The binder covered a patch of helices, strands and loops on a universal stress protein from Spirosoma, where leucine, isoleucine and methionine side chains lay among charged residues. These comparisons, like the structures behind them, came from computation rather than experiment.

Target: MKKALFITNCSVDSALALRNWAVENKQESIALTVVHPYDLESWELNKQAIKEAKQRAQYQLGSWLELLARLDGPDGWPGTLQTETLMASPRLAATIHLLLRTYDYVVVEDPWNQTPLVSAELLRRSGAQLCPLAESAGVLR

Starting minibinder: MDLIEALRKAKSPQEKFQILKDAAGNIAAVEQLTPETLQELIDEETDEDAKEFFTTLKDDHFN

This is the structural model for those sequences.
Amino acid sequence: MKKALFITNCSVDSALALRNWAVENKQESIALTVVHPYDLESWELNKQAIKEAKQRAQYQLGSWLELLARLDGPDGWPGTLQTETLMASPRLAATIHLLLRTYDYVVVEDPWNQTPLVSAELLRRSGAQLCPLAESAGVLR
Amino acid sequence: MDLIEALRKAKSPQEKFQILKDAAGNIAAVEQLTPETLQELIDEETDEDAKEFFTTLKDDHFN
């Protein structure tokens, strides 16, 4: 079973992007790990605010998973799905996961970003293959 | 960059958080984050906010 990492901001767009990737790869049994990194503002760096941010992130991820389930086809997800929240920037979360866990694929929405989520060096060190998501050009002008 | 030493020397949770954000994408620095090094930071920390920050980071990262 191939292992894949997906970093989500829990947006509708990220759910659509993941569903489309899953459809393109439905012929493979994939163990997917979905990570929702939650970042903190400088004024949130106190004990109670940190706990509340984690709870909010967990709730946000749960709601996003309900959205993802509504978007799945009649057969549902073809492999396994695990979810995690992580107190980190998206870039830190990707770096931690690719260095400390084993993934065959890392799925990203925008590999051409000026500050890319996953560097070429990180891909080489981890052995993961970058899977860029094909975005629809349907954005209205 | 010695990430663990920088996190030890930072005087506030805000400074510690910024050090982690600046280290994102630095493979050599991030490799220093282990259950053992994070537990050392937790045990040494006297500021309850910084202690919670490192505890949450450890729990999220290694749980």

## Variant 1: D60Q

The binder's Asp60, in helix 5, hydrogen-bonded to the target's Tyr38 and Met87 backbone, lay against Leu86 and formed a salt bridge with Lys54. Under D60Q, the predicted interaction was unaffected. Glutamine kept the hydrogen bonds but lost the salt bridge, suggesting that the charge was dispensable.

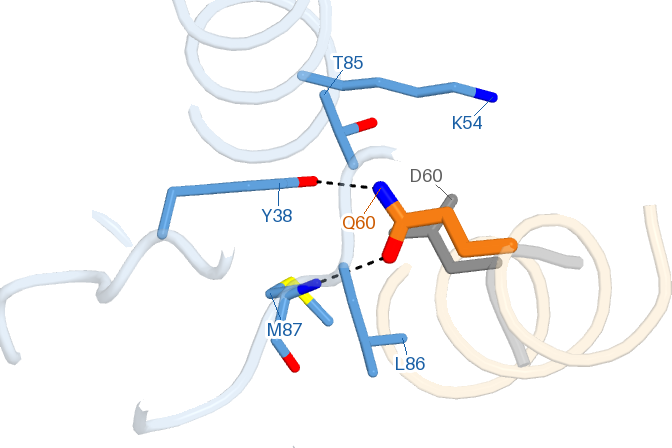
D60Q beside target Tyr38, Lys54 and Met87, with the old side chain gray, the new one orange and target residues blue. Dashes in these pictures mark polar contacts in a single prediction; some don't hold up in repeat predictions, and the text doesn't count them.

## Variant 2: F53N

The binder's Phe53, also in helix 5, rested on the target's Leu45 and Met87. F53N yielded a binder predicted to match the starting design. Asparagine reached only Leu45, but binder Asp49 gained contact there too, perhaps offsetting the loss.

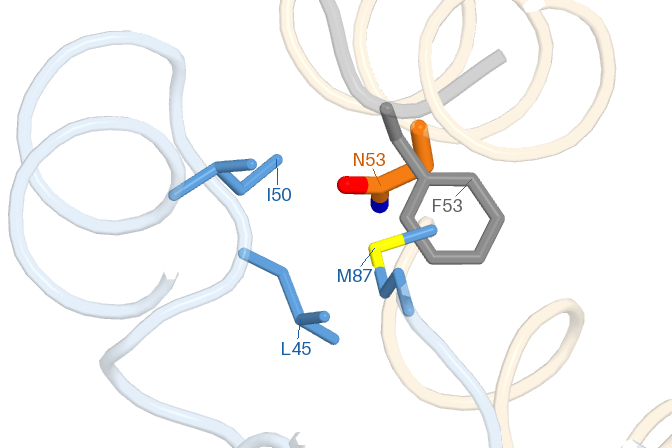
F53N with target Leu45, Ile50 and Met87.

## Variant 3: D60M

Methionine replaced the binder's Asp60, removing its polar links to target Tyr38, Lys54 and Met87. Of the starting design and this variant, neither was predicted to bind better. Methionine lay along those same residues, Thr85 and Leu86, so nonpolar contact apparently could stand in for polar bonds.

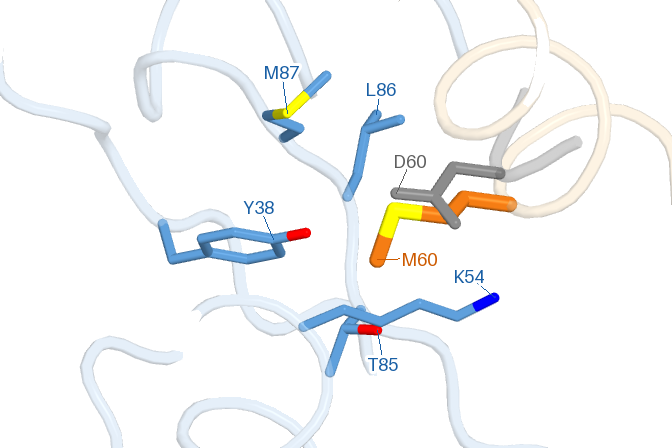
D60M with target Tyr38, Lys54, Thr85, Leu86 and Met87.

## Variant 4: D60G

This substitution deleted the binder side chain that linked to target Tyr38 and Lys54. Versus the starting design, D60G was predicted to be an equally good binder. Glycine only grazed the strand around Leu86, implying that Asp60 had contributed little overall.

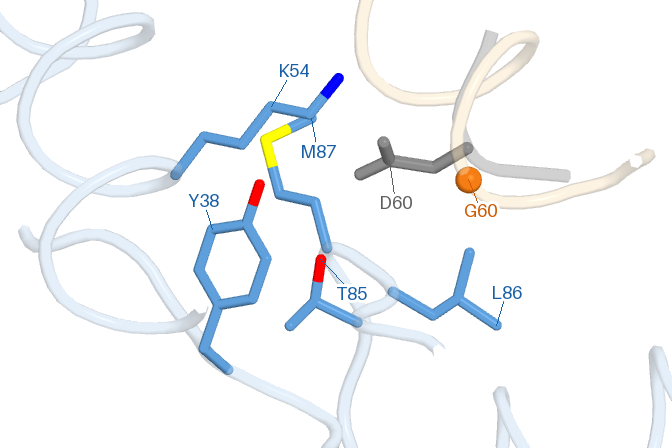
D60G with target Tyr38, Lys54 and Leu86.

## Variant 5: L33W+F53E

The binder's Leu33, in a loop, brushed target Leu100, while Phe53 covered Leu45 and Met87. With L33W+F53E, the modelled complex seemed far more loosely bound. The binder could not be placed reliably. Tryptophan's bulk or glutamate's charge beside nonpolar residues might have been responsible, but neither was tested alone.

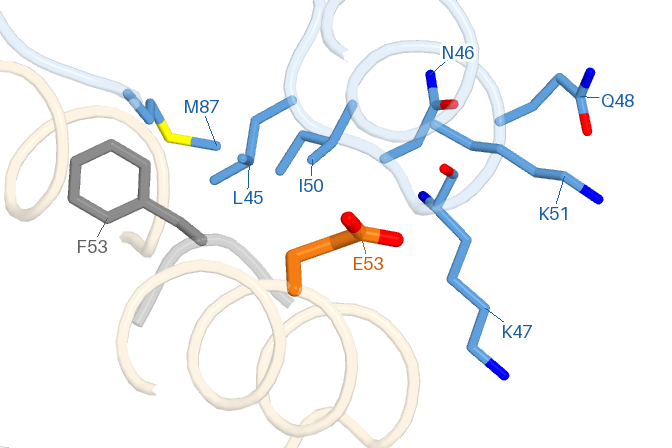
F53E with target Leu45, Ile50 and Met87.

## Variant 6: V30R

The binder's Val30, in helix 3, nestled among target Leu92, Thr95, Ile96 and Leu99. When V30R was tried, predicted binding dropped. Arginine kept only a glancing contact with Leu99, and binder Ala24 lost Arg91. A long, charged side chain probably could not fit this largely hydrophobic site.

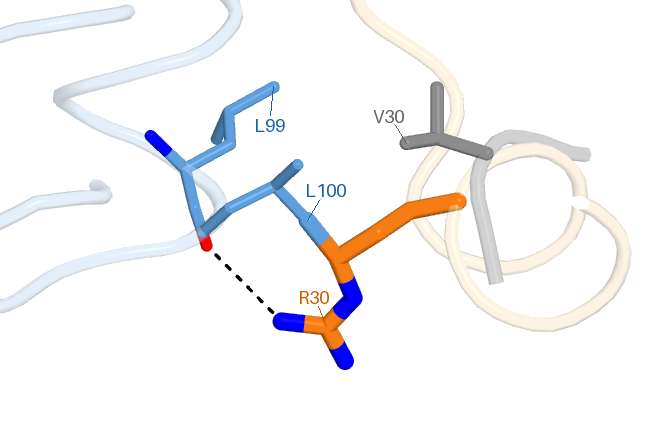
V30R near target Leu99 and Leu100, with the old binder overlaid on the new pose.

## Variant 7: L57M

The binder's Leu57, in helix 5, leaned on target Met87. Under L57M, the computed interaction was unaffected. Methionine hardly reached Met87, suggesting that this contact mattered little.

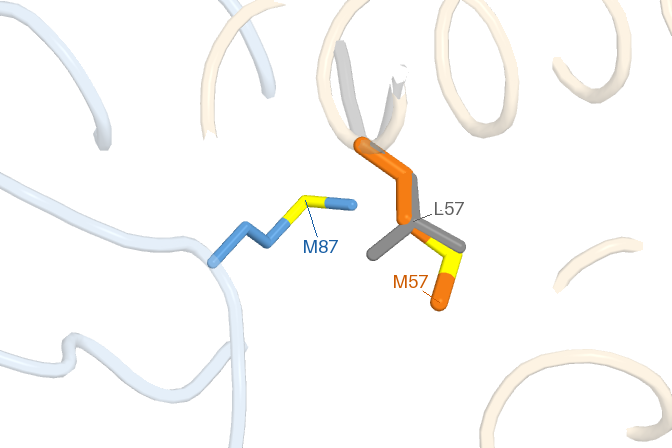
L57M with target Met87.

## Variant 8: T56F+D60T

The binder's Thr56 touched target Ile50 and Met87, one helical turn from Asp60 and its bonds to Tyr38, Lys54 and Met87. T56F+D60T yielded a looser predicted binder. Phe56 kept the same partners, while Thr60 merely skimmed Leu86. Crowding by the ring, or a helix disturbed by branched threonine, was plausible, but the two could not be separated.

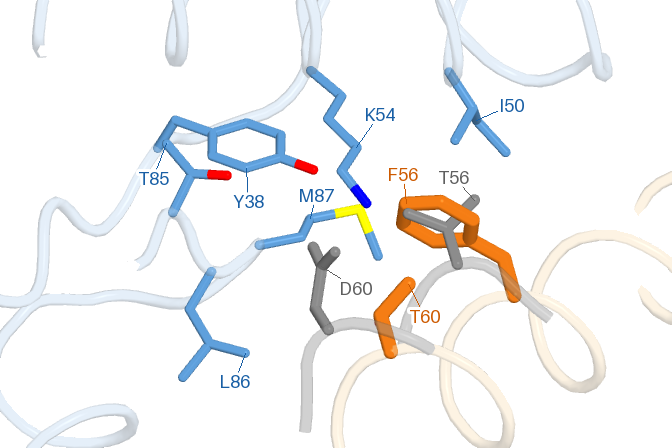
T56F+D60T with target Tyr38, Ile50, Leu86 and Met87.

## Variant 9: E52F

The binder's Glu52, in helix 5, lay against target Lys47, Ile50 and Lys51 without forming a salt bridge. Of the starting design and E52F, the better predicted binder was the variant, which became the best design so far. Phenylalanine kept the same partners, and binder Phe53 gained Ile50. The ring probably covered the isoleucine and the lysines' hydrocarbon stems better than glutamate had.

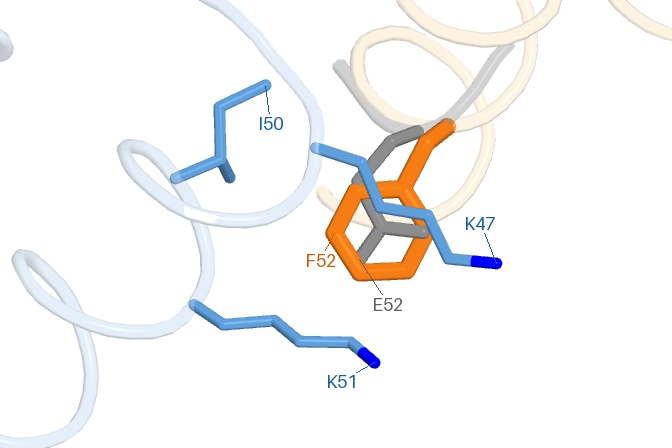
E52F with target Lys47, Ile50 and Lys51.

## Variant 10: F17Y

The binder's Phe17, in helix 2, now touched target Asp39, Leu40, Met87 and Ala88. Versus the best design so far, F17Y was predicted to be the stronger binder, and it was carried forward. Tyrosine hydrogen-bonded to Asp39 and exchanged Met87 for Leu45. Its hydroxyl likely satisfied the acid while its ring preserved nonpolar packing.

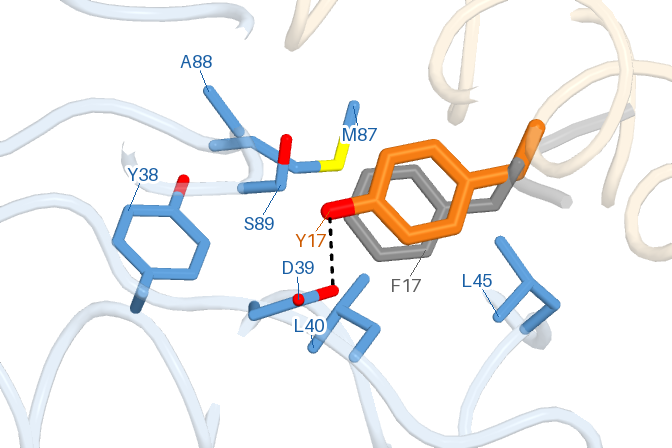
F17Y with target Asp39, Leu40, Leu45 and Ala88.

## Variant 11: E31I+D60Q

The binder's Glu31, in helix 3, formed a salt bridge with target Arg125, and Asp60 formed one with Lys54. With E31I+D60Q, the modelled complex seemed more tightly bound, and both substitutions were kept.

Ile31 only brushed Leu99 and Arg125, while Gln60 retained the hydrogen bonds and packed against Met87. Elsewhere, binder Tyr17 gained a hydrogen bond to the target's Ser89 backbone, and Phe53 reached Leu40 and Ile50. D60Q alone had been neutral in the starting design, but E31I was never isolated, so the gain belonged to the pair.

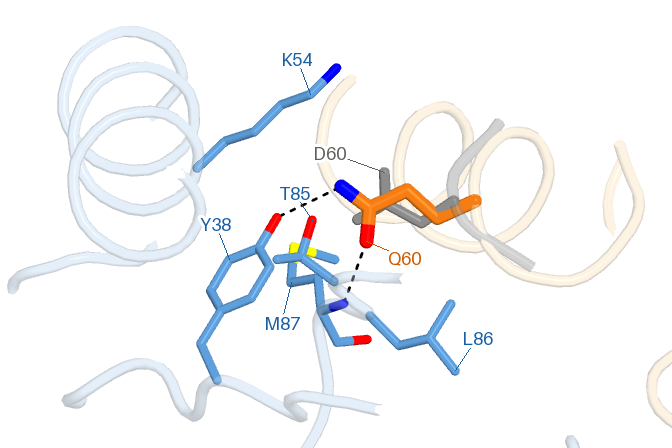
D60Q with target Tyr38, Lys54, Leu86 and Met87.

## Variant 12: A24L

The binder's Ala24, in helix 2, sat against target Arg91 and Leu92, its backbone hydrogen-bonded to Thr95. When A24L was tried, predicted binding fell sharply. Leucine touched the same residues, but the hydrogen bond vanished, and binder Val30 and Phe53 lost contacts. The larger side chain probably propped the surfaces apart.

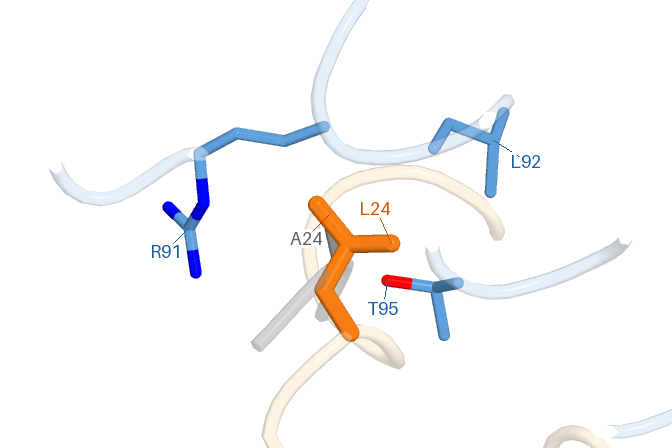
A24L with target Arg91, Leu92 and Thr95.

## Variant 13: P13W

The binder's Pro13, early in helix 2, just reached target Leu45. Under P13W, the predicted interaction was strongly disfavoured. Tryptophan packed against Leu45 and hydrogen-bonded to its backbone, but binder Gln14 lost Ser42, and Tyr17 lost its packing on Asp39. The bulky ring may have displaced its neighbours, or proline may have been needed to start the helix.

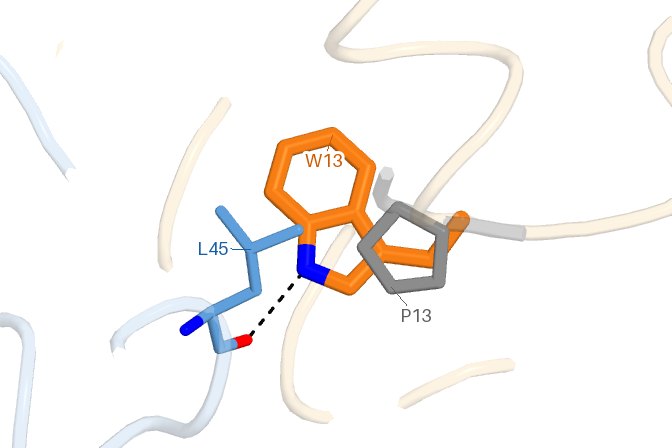
P13W with target Leu45.

## Variant 14: L33M

The binder's Leu33 now rested on target Ile96. L33M yielded a much looser predicted binder. Methionine still touched Ile96, but binder Tyr17 lost Ala88 and Ser89, and Ala24 lost its bond to Thr95. With other contacts gained, these shifts did not clearly explain so large a drop.

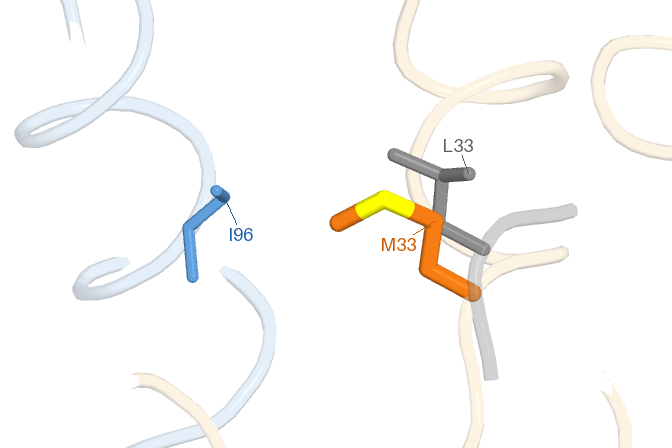
L33M with target Ile96.

## Variant 15: L20I

The binder's Leu20, in helix 2, made only faint contact with target Leu92. Of the best design so far and L20I, the former was by far the better predicted binder. Isoleucine packed more fully against Leu92, yet binder Tyr17, Val30 and Phe53 lost contacts. Branching close to the backbone may have upset the binder's own helix packing.

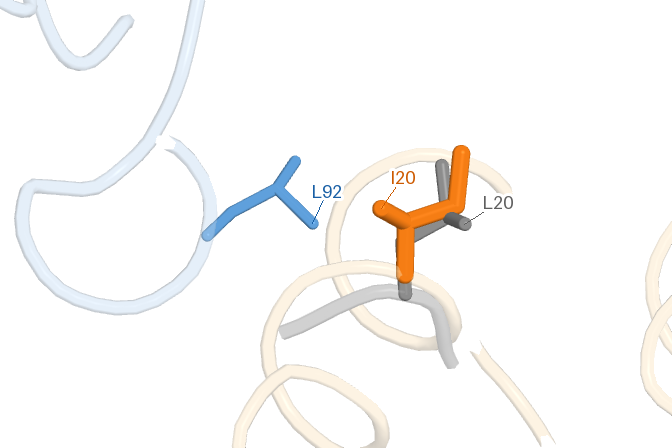
L20I with target Leu92.

## Variant 16: Q60Y

The binder's Gln60 hydrogen-bonded to target Tyr38 and the Met87 backbone and touched Leu86. Versus the best design so far, Q60Y was predicted to be a much weaker binder. Tyrosine lost the hydrogen bonds and lay on Leu86 and Ile96, while binder Tyr17 lost Ala88 and Ser89. Since methionine and glycine had earlier been tolerated without those bonds, the rigid ring's bulk was the likelier cause.

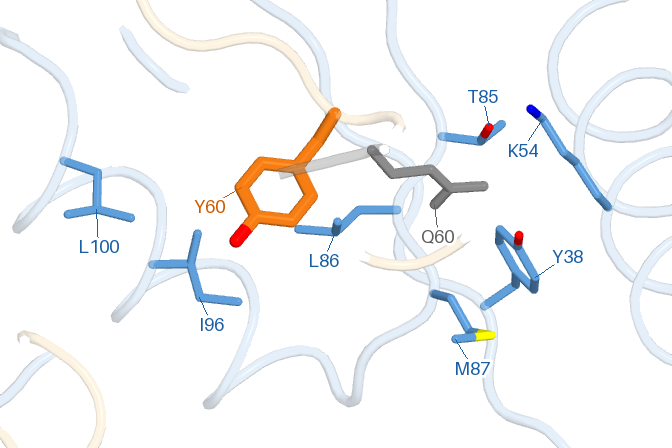
Q60Y with target Tyr38, Leu86, Met87 and Ile96.

## The design and its target

The best design overall was variant 11, carrying F17Y+E31I+E52F+D60Q. It had a confidently modelled interface and was predicted to bind far better than the starting design.

Final minibinder: MDLIEALRKAKSPQEKYQILKDAAGNIAAVIQLTPETLQELIDEETDEDAKFFFTTLKDQHFN

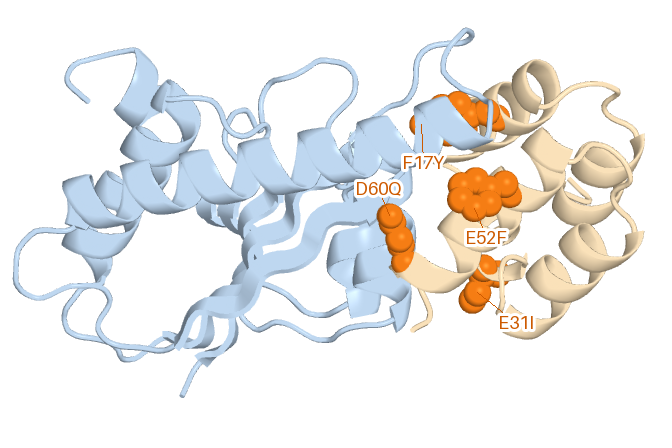
The final complex, with the target pale blue, the binder pale orange and the substituted side chains as orange spheres.

The predictions favoured aromatic residues at two binder positions: tyrosine at 17, hydrogen-bonding to target Asp39 and Ser89, and phenylalanine at 52, across Lys47, Ile50 and Lys51. Against the target helix running from Arg91 to Leu100, they favoured a small residue at 24 and a compact hydrophobic one at 30. Binder Phe53 and Leu57 covered target Met87, though each tolerated a substitution in the starting design. Position 60 accepted small or flexible side chains, and the salt bridges from 31 and 60 appeared dispensable.

The predictions disfavoured arginine at 30, added bulk at 13 and 24, tyrosine at 60, and the pairs L33W+F53E and T56F+D60T. They also favoured keeping Leu20 and Leu33, where even conservative substitutions were costly.